# Reading an Interface: Mutations on a Three-Part Binder

One arginine stands out on this target's surface: a positive side chain in a neighbourhood crowded with aspartate and glutamate. Any binder that settles here has to deal with both kinds of charge, and with the greasy patches between them.

The target is an OsmC family protein from an unclassified Microbacterium: MATEIQAGKHRFLVDEPSGLAGDDAAASPVEYALGALVSCQVVVFRLYAQALGLTIDEIEITAEGDLDVRKLFGIDESGRAGFHDVRLKVDISGPNSAAEYENLRQVVDAHCPVLDLFSNAVPTASALV

The binder is a small protein of 63 residues, and the starting design is: DDPDEAANARLEAMLAVIFAKLAELMRNGSDAEVREYKRRADRFLLENGPIRRYKVRARVRSQ

Computed backbone of the complex, before any changes:
């Protein structure tokens, strides 16, 4: 069933495909996680392109992730529930050199907060209230 | 996404059947029956590819 999320004054829907007991009315939770990653990458690319005096005419960022469904459904308890691999592809067009865009990508990689969430564990607590 | 989409759909169909049976056994079966079904399901998913693939894209032009 679709879930409505409130983030400050904003609202959005999250769902699942029909085969996973959803209504296929919106993207899934893990797709939104990848969405946060690619959107944060765009933000940080724009920030550092401006700081470095580079021009981006068009940018496309694709994130792919692989998830073993066995843990989620309790079939295999030994694995991890989340993505075991995430891959980013960055395609930039503009007037600057390939070397300049590669340097930009490395700077972005070092400063992207959502990429950091994927790369490093965050102490996390949950409780019934 | 066409080949991944078809593979994902097939995996989802297998999971729907597997989880329905597992849930029934968890309600009505013994612990041994649940463990045995999980072993069979685990082997079946491994043989058919238990990996669901996700792809998301952002595209923005000119700033």
């Amino acid at each position: 069933m679709a879930t409505e999320i409130q983030a400050g004054k904003h609202r959005f829907l999250v769902d699942e495909p029909s085969g996973l007991a959803g209504d296929d009315a919106a993207a899934s939770p893990v797709e939104y996680a990848l969405g946060a990653l690619v959107s944060c990458q765009v933000v940080v690319f724009r920030l550092y392109a401006q700081a470095l005096g580079l021009t981006i005419d068009e940018i496309e960022i694709t994130a792919e992730g692989d998830l073993d469904v066995r843990k989620l459904f309790g079939i295999d308890e030994s694995g991890r529930a989340g993505f075991h691999d995430v891959r980013l592809k960055v395609d930039i067009s503009g007037p600057n050199s390939a070397a300049e865009y590669e340097n930009l990508r490395q700077v972005v990689d070092a400063h992207c907060p959502v990429l950091d969430l994927f790369s490093n564990a965050v102490p996390t607590a949950s409780a019934l209230v | 996404d066409d080949p991944d989409e078809a593979a994902n759909a097939r995996l989802e169909a297998m999971l729907a059947v597997i989880f329905a049976k597992l849930a029934e056994l968890m309600r009505n079966g013994s612990d041994a029956e649940v463990r045995e079904y999980k072993r069979r399901a685990d082997r079946f998913l491994l043989e058919n590819g238990p990996i669901r693939r996700y792809k998301v894209r952002a595209r923005v032009r000119s700033q």

The distinctive arginine is the target's Arg70. The binder meets the target with three parts. Its helix 1 lies near the target's Val69, Phe73 and the loop from Pro17 to Leu20. Its helix 2 lies near the target's Arg70 and the loop from Gly74 to Asp76. Its strand runs beside the target's strand from Asp57 to Leu67, joined to it by backbone hydrogen bonds.

Both the structures and the outcomes here are computed, from modelled complexes and how sound their interfaces look; nothing is measured. Each trial changes the incumbent, the best design so far, and a trial that does not beat it is set aside.

## Trial 1: F19W and A16K

Q: Binder residues 16 and 19 both sit on helix 1. What happens when Phe19 becomes a larger aromatic and small Ala16 becomes a long, positive lysine?

A: The pair is predicted to bind better than the starting design, so both mutations are carried forward. Phe19 packs against the target's Phe73, and Trp19 keeps that contact. Position 16 only grazes the target's Gly19 before and after. A larger aromatic surface against Phe73 may help, but the two mutations are not separated.

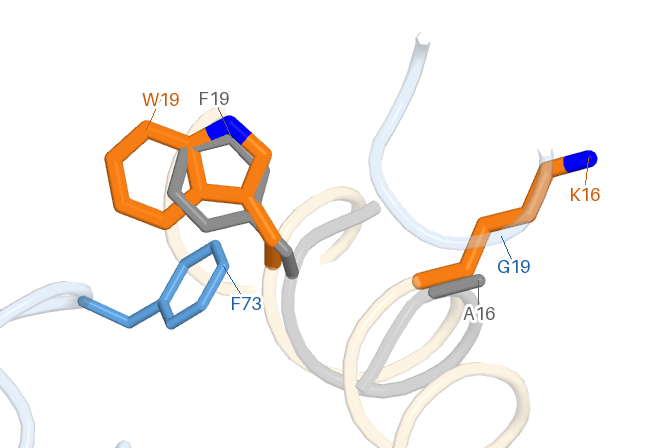
Close-up of F19W and A16K, with the old side chains gray, the new ones orange and the target's Gly19 and Phe73 blue. The close-ups each come from a single predicted structure, whose polar contacts are dashed; a bond that most other predictions lack is treated as absent in the text.

## Trial 2: L15D and E12K

Q: Helix 1 also carries Leu15 and Glu12. What if the first becomes negative and the second positive?

A: Predicted affinity is lower, and the incumbent stays. Leu15 packs on the target's Val69 and Phe73; Asp15 still touches both, but as a charged group against nonpolar side chains, a likely mismatch. Glu12 packs on Pro17, Gly19 and Leu20, while Lys12 makes only light contact with Ser18 and Gly19. Either change could be responsible.

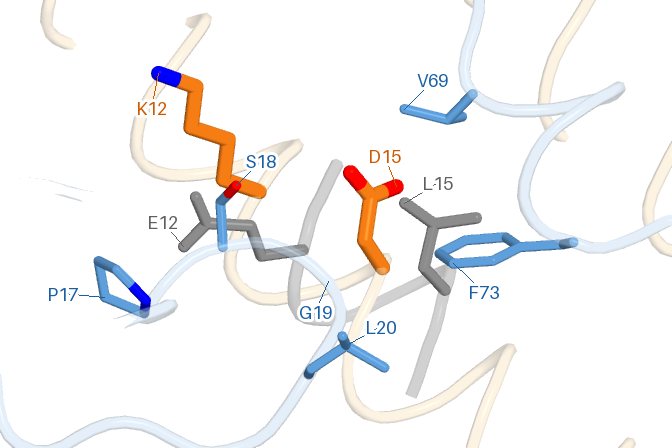
Close-up of L15D and E12K beside the target's Pro17, Ser18, Gly19, Leu20, Val69 and Phe73.

## Trial 3: L15F and A58V

Q: Suppose both mutations add nonpolar bulk instead: Leu15 to Phe on helix 1, and Ala58 to Val in the middle of the strand. Does more grease help?

A: This pair is computed to be unfavorable, and neither mutation is kept. Phe15 holds on to Val69 and Phe73 and adds the target's Ile75, while the binder's Leu45 loses its own contact with Ile75. Val58 keeps its backbone hydrogen bond with Ile61 and reaches Val42 as well as Val38. The contacts mostly grow, so they do not explain the loss; crowding around Ile75 is one possibility.

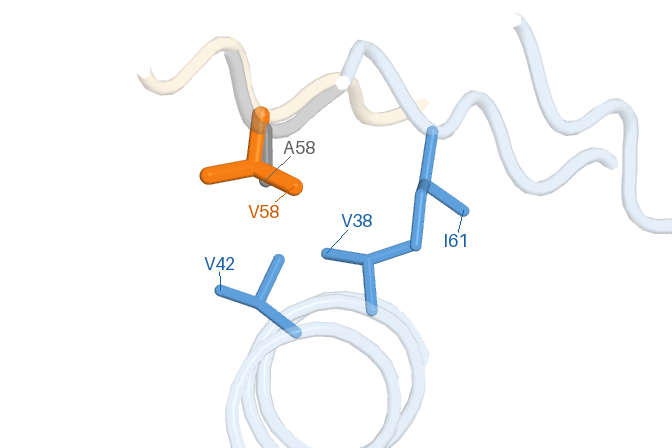
Close-up of A58V beside the target's Val38, Val42 and Ile61.

## Trial 4: R52Y and R57H

Q: Two arginines on the binder's strand give way to aromatic rings. Are their positive charges needed?

A: There is little to choose between this variant and the incumbent in predicted affinity, so the incumbent stays. Arg52 contributes a backbone hydrogen bond with the target's Leu67; Tyr52 keeps it and adds packing on Leu20. Arg57 forms a salt bridge with Glu60, which His57 gives up for slight contact with Glu60, Ile61 and Thr62. The gain at one position may offset the loss at the other.

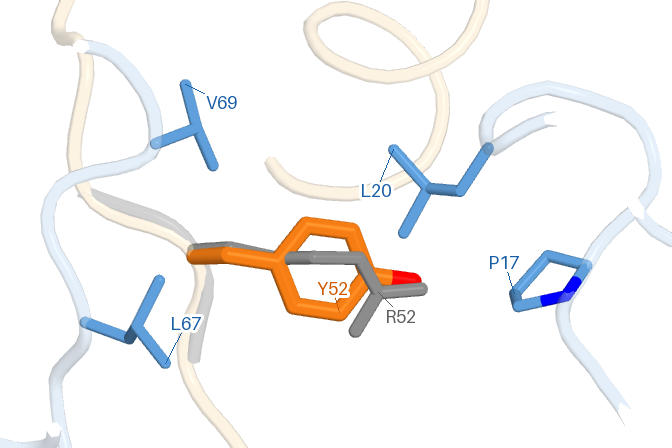
Close-up of R52Y beside the target's Pro17, Leu20, Leu67 and Val69.

## Trial 5: D42Q and K38R

Q: On helix 2, Asp42 loses its charge to become Gln, while Lys38 becomes the other long, positive residue, Arg. How does the binder fare?

A: It is predicted to bind more weakly, and the incumbent is unchanged. Asp42 forms a salt bridge with the target's Arg70, though it also sits near the like-charged Asp76. Gln42 packs on Asp76 and has no salt bridge. Arg38 keeps the side-chain hydrogen bond to the backbone of Gly74 and gains a salt bridge with Glu77. Losing the charge pair with Arg70 is the likelier cause, though the trial does not isolate it.

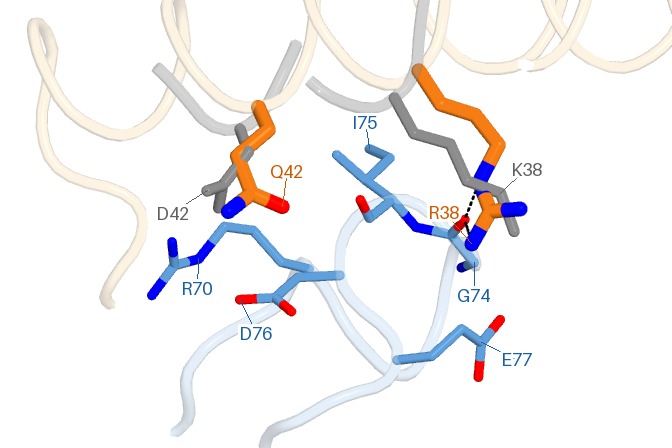
Close-up of D42Q and K38R beside the target's Arg70, Gly74, Ile75, Asp76 and Glu77.

## Trial 6: A58Y and R61F

Q: Back on the strand, Ala58 becomes a bulky tyrosine, and Arg61, near the strand's end, becomes phenylalanine. Is there room, and is the charge missed?

A: Predicted affinity is lower than the incumbent's, which remains in place. Tyr58 keeps the backbone hydrogen bond with the target's Ile61 and spreads over Val38, Ser39 and Val42. Arg61 has a salt bridge with Glu58; Phe61 merely brushes Arg46, Asp57 and Glu58. Swapping a charge for a nonpolar ring beside acids is a plausible cost, but Tyr58 may share the blame.

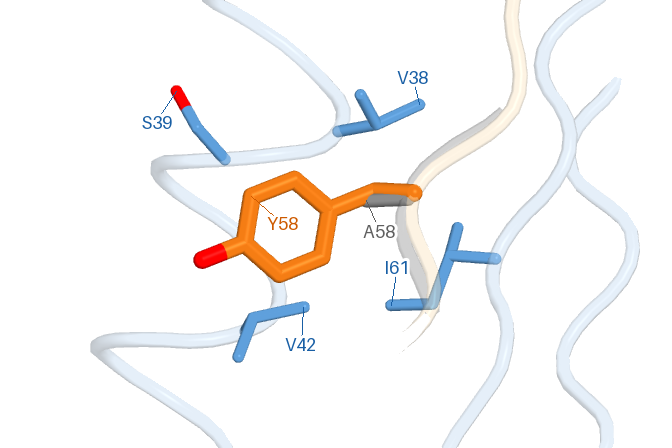
Close-up of A58Y beside the target's Val38, Ser39, Val42 and Ile61.

## Trial 7: L11I and L46W

Q: Leu11 on helix 1 becomes its close relative Ile, and Leu46 on helix 2 becomes the much larger Trp. Are these gentle changes?

A: The variant is predicted to bind worse, and the incumbent carries on. Ile11 still packs on the target's Val69, just as Leu11 does. Leu46 packs on Arg70, but Trp46 hardly meets it. The bulky ring may fit poorly there, although the change at position 11 cannot be excluded.

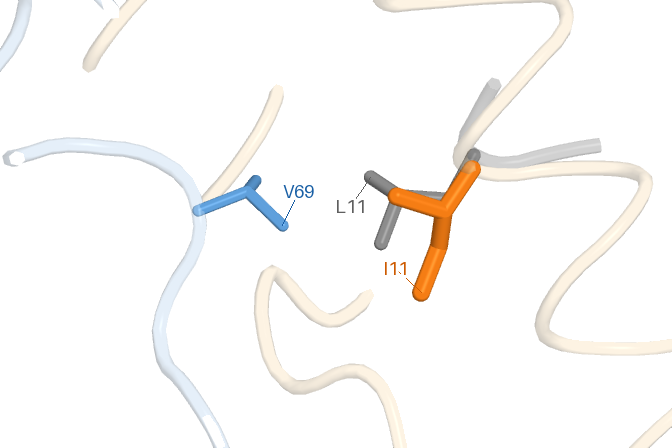
Close-up of L11I beside the target's Val69.

## Trial 8: I51R and L46K

Q: Two nonpolar residues turn positive: Ile51 at the start of the strand, and Leu46 on helix 2. With so many acids nearby, is extra positive charge welcome?

A: Together the mutations are computed to be unfavorable, so the incumbent stands. Ile51 packs on the target's Asp66, Leu67 and Asp68; Arg51 packs on Leu67, Asp68 and His84, with no salt bridge seen. Lys46 still packs on Arg70, but now brings a like charge close to it. That repulsion is a reasonable suspect, not a proven one.

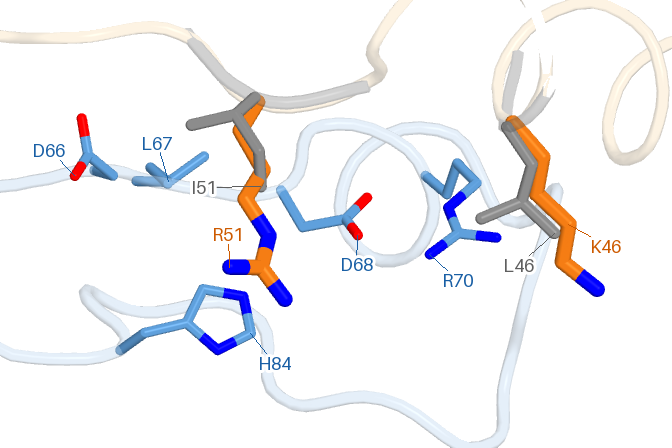
Close-up of I51R and L46K beside the target's Asp66, Leu67, Asp68, Arg70 and His84.

## Trial 9: E12D and L11T

Q: Glu12 keeps its charge but shortens to Asp, and next to it Leu11 becomes the smaller, more polar Thr. Does trimming helix 1 matter?

A: It seems to, for this variant is predicted to bind more weakly and is not carried forward. Asp12 holds the target's Gly19 and Leu20 but loses Pro17. Thr11 still packs on Val69, with less nonpolar surface to offer. Smaller side chains probably cover this patch less well, whichever of the two matters more.

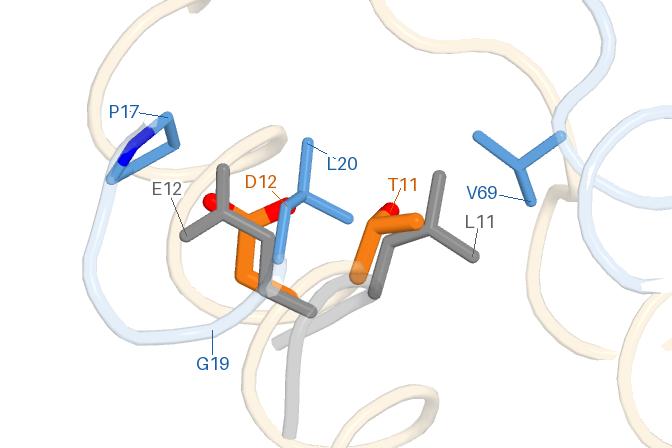
Close-up of E12D and L11T beside the target's Pro17, Gly19, Leu20 and Val69.

## Trial 10: P50S and K55R

Q: Pro50, in the loop before the strand, becomes a small polar serine, and Lys55 on the strand becomes Arg. Do new polar contacts pay?

A: No real change in predicted affinity appears, and the incumbent is retained. Pro50 packs on the target's Asp68 and Arg70; Ser50 hydrogen-bonds to both, and the backbone hydrogen bond with Val69 survives. Arg55 adds a salt bridge with Glu64 to the packing Lys55 already has. The new polar contacts may simply replace what is lost elsewhere.

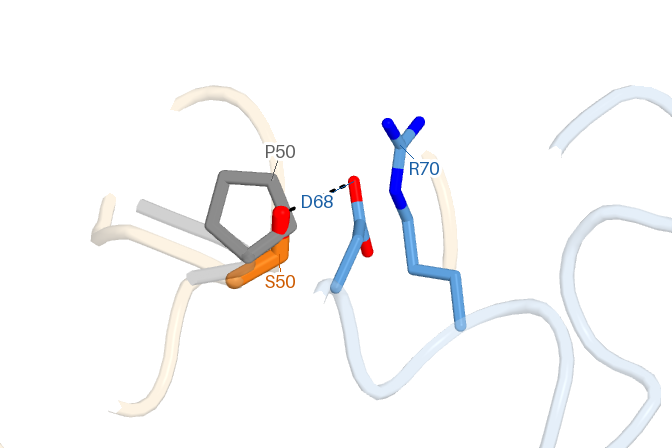
Close-up of P50S beside the target's Asp68 and Arg70.

## Trial 11: E12W and L11Y

Q: Now helix 1 receives two large aromatics side by side, Trp12 for Glu and Tyr11 for Leu. Can the target accommodate them?

A: Predicted affinity is far lower, and the incumbent is kept. Tyr11 has only a faint contact with the target's Val69, where Leu11 packs firmly. Trp12 stays on Pro17 and Leu20 but leaves Gly19, and the binder's Pro50 loses Asp68. Too much bulk is a likely reason, shared between the two in unknown measure.

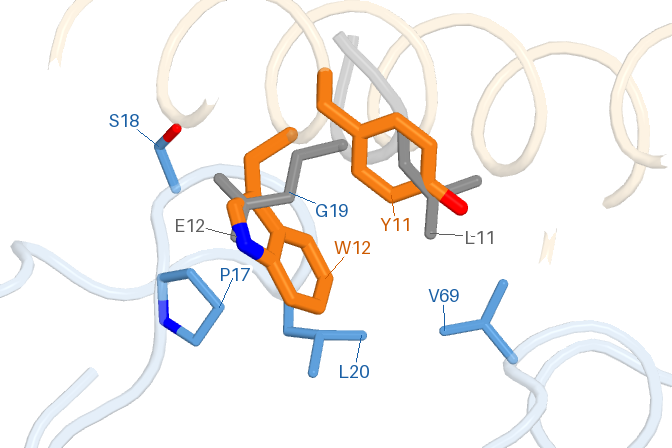
Close-up of E12W and L11Y beside the target's Pro17, Ser18, Gly19, Leu20 and Val69.

## Trial 12: I51V and S62L

Q: Ile51 is trimmed slightly to Val, and Ser62, in the loop after the strand, becomes nonpolar Leu. What do the two ends of the strand make of it?

A: The pair is computed to be favorable and becomes the new incumbent. Val51 still packs on the target's Asp66 and Asp68, trading Leu67 for His84. Ser62 packs on Asp57; Leu62 packs on Arg46 and Ile56 instead, keeping its backbone hydrogen bond with Asp57. The added nonpolar contact with Ile56 may help, though credit cannot be divided.

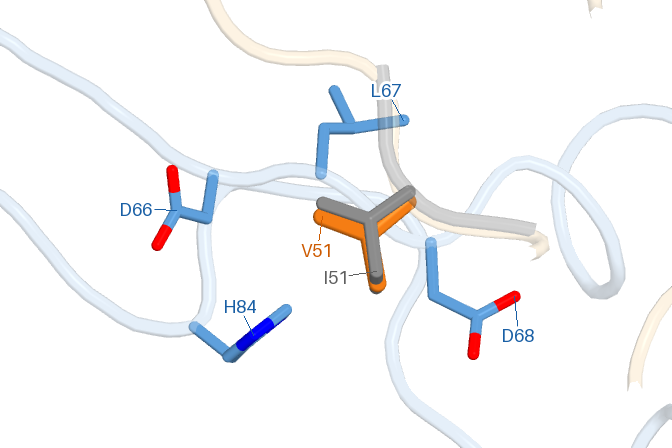
Close-up of I51V beside the target's Asp66, Leu67, Asp68 and His84.

## Trial 13: P50T and R52V

Q: Pro50 becomes Thr, and Arg52 at the start of the strand becomes Val. Does either original side chain prove essential?

A: Apparently not, since predicted affinity is about level with the incumbent, which holds its place. Thr50 hydrogen-bonds to the target's Asp68, packs on Arg70 and keeps the backbone hydrogen bond with Val69. Val52 likewise keeps its backbone hydrogen bond with Leu67. That shared backbone pairing may be why the change is tolerated.

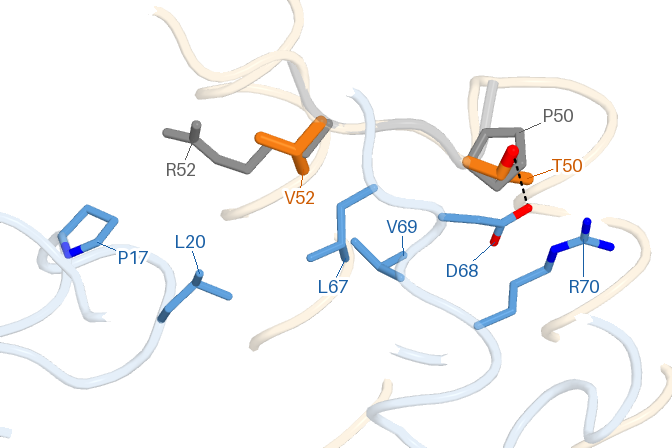
Close-up of P50T and R52V beside the target's Pro17, Leu20, Leu67, Asp68, Val69 and Arg70.

## Trial 14: P50T and A58V

Q: Thr50 returns, this time with Val58 in the middle of the strand. Does the modest extra bulk at 58 show?

A: Hardly: the variant is predicted to bind about as well as the incumbent, and no better, so it is set aside. Val58 adds the target's Val42 and Ile61 to Ala58's packing on Val38, with the backbone hydrogen bond intact. Thr50 contacts Asp68, Val69 and Arg70 as before, while the binder's Leu45 loses Arg70. Small gains and losses may cancel.

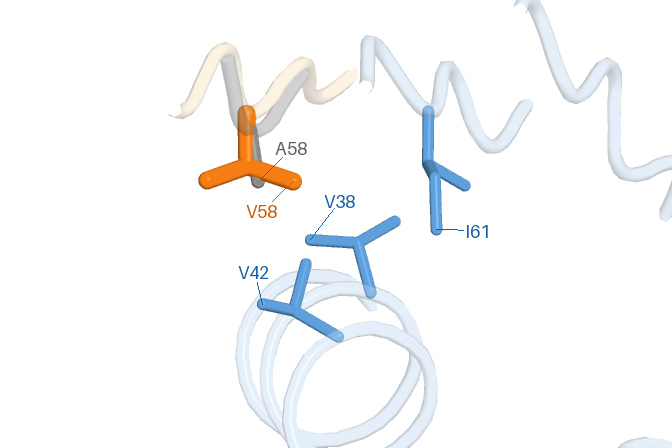
Close-up of A58V beside the target's Val38, Val42 and Ile61.

## Trial 15: L62F and R57Q

Q: Leu62 grows into Phe, and Arg57 becomes neutral Gln. Is a bigger nonpolar group better still, and is the charge at 57 needed?

A: Neither point shows up as a difference, because predicted affinity is much the same and the incumbent stays. Phe62 keeps the target's Arg46 and Ile56 and adds Val42 and Ile59. Gln57 replaces the salt bridge with Glu60 by hydrogen bonds to Glu60 and Thr62. Those bonds may make up for the missing charge.

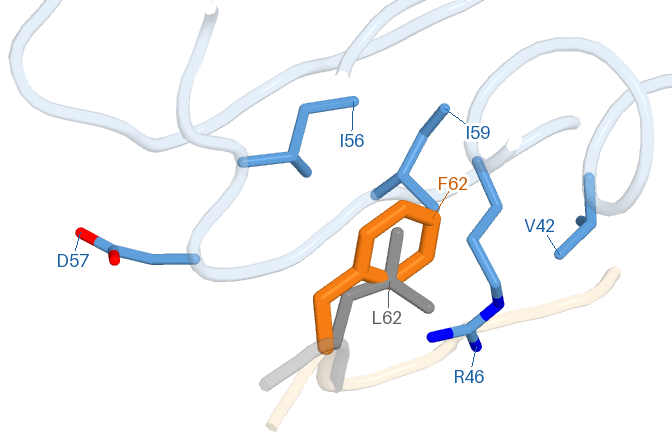
Close-up of L62F beside the target's Val42, Arg46, Ile56, Asp57 and Ile59.

## Trial 16: L15Q and L11V

Q: Two leucines on helix 1 change, Leu15 to polar Gln and Leu11 to the shorter Val. Will the helix hold its patch?

A: Less well, it seems: the variant is predicted to bind worse, and the incumbent survives. Gln15 touches the target's Val69 and Phe73 and adds Leu20, and Val11 still packs on Val69. A polar group among nonpolar neighbours is a likely fault, even with more contacts, but Val11 may contribute.

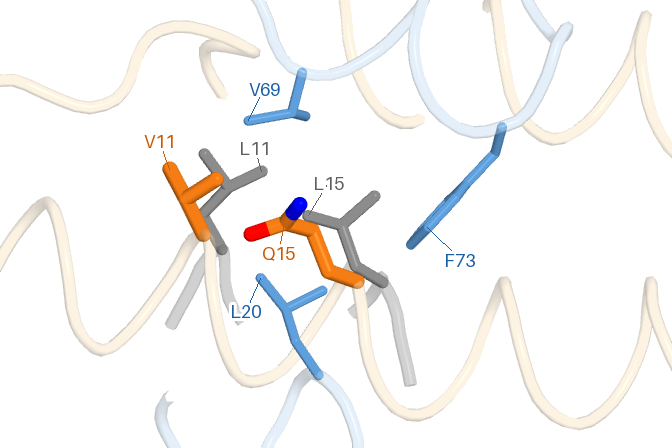
Close-up of L15Q and L11V beside the target's Leu20, Val69 and Phe73.

## Trial 17: L45Y and K38N

Q: On helix 2, Leu45 becomes the larger, more polar Tyr, and Lys38 becomes short, neutral Asn. Can these contacts be swapped?

A: The result is a large drop in predicted affinity, and the incumbent is untouched. Tyr45 still packs on the target's Arg70 and Ile75. Lys38 loses its side-chain hydrogen bond to the backbone of Gly74, leaving Asn38 in light contact with Gly74 and Ile75. The shorter side chain may fall out of reach, but the contacts do not fully explain so large a loss.

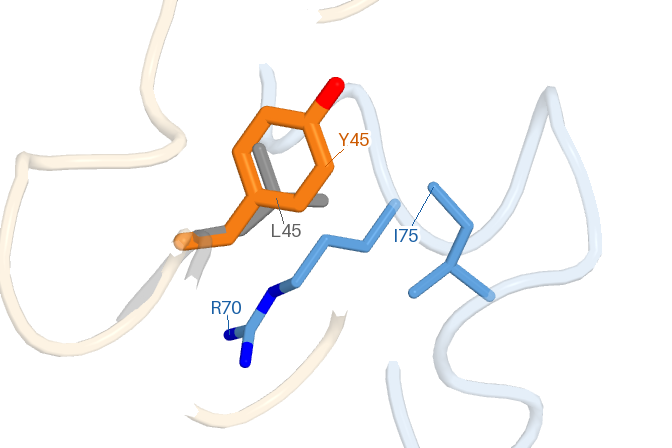
Close-up of L45Y beside the target's Arg70 and Ile75.

## The overall best and what the target wants

The overall best is the incumbent from trial 12, which carries F19W, A16K, I51V and S62L and is predicted to bind better than the starting design: DDPDEAANARLEAMLKVIWAKLAELMRNGSDAEVREYKRRADRFLLENGPVRRYKVRARVRLQ

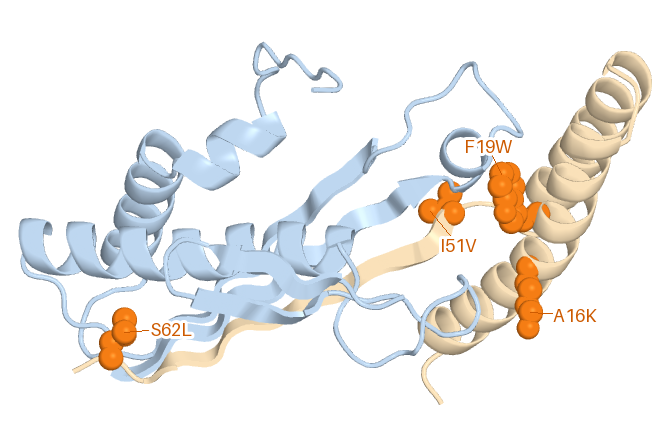
The whole final complex, target pale blue and binder pale orange, with the side chains that differ from the start as orange spheres.

On helix 1, the predictions favor leucine at 11 and 15, facing the target's Val69 and Phe73, glutamate at 12, beside Pro17 to Leu20, and tryptophan at 19, on Phe73. Every replacement tried at 11, 12 or 15 comes out worse, always with a partner mutation, so each position's share is uncertain. Charged or polar groups at 15 and paired large aromatics at 11 and 12 are best avoided.

On helix 2, the predictions favor a long, positive side chain at 38 to reach Gly74, a negative one at 42 for Arg70, and leucine at 45 and 46. Avoid adding positive charge beside Arg70. These lessons also rest on paired mutations.

The strand is held by backbone pairing, and its side chains are more forgiving. Positions 50, 52 and 57 tolerate the changes tried, and 58 accepts valine in one pairing but not another; tyrosine there appears only in a losing pair. Small nonpolar valine suits 51, and a nonpolar group suits 62, where phenylalanine does about as well as leucine. Retaining arginine at 61, near Glu58, is the cautious choice.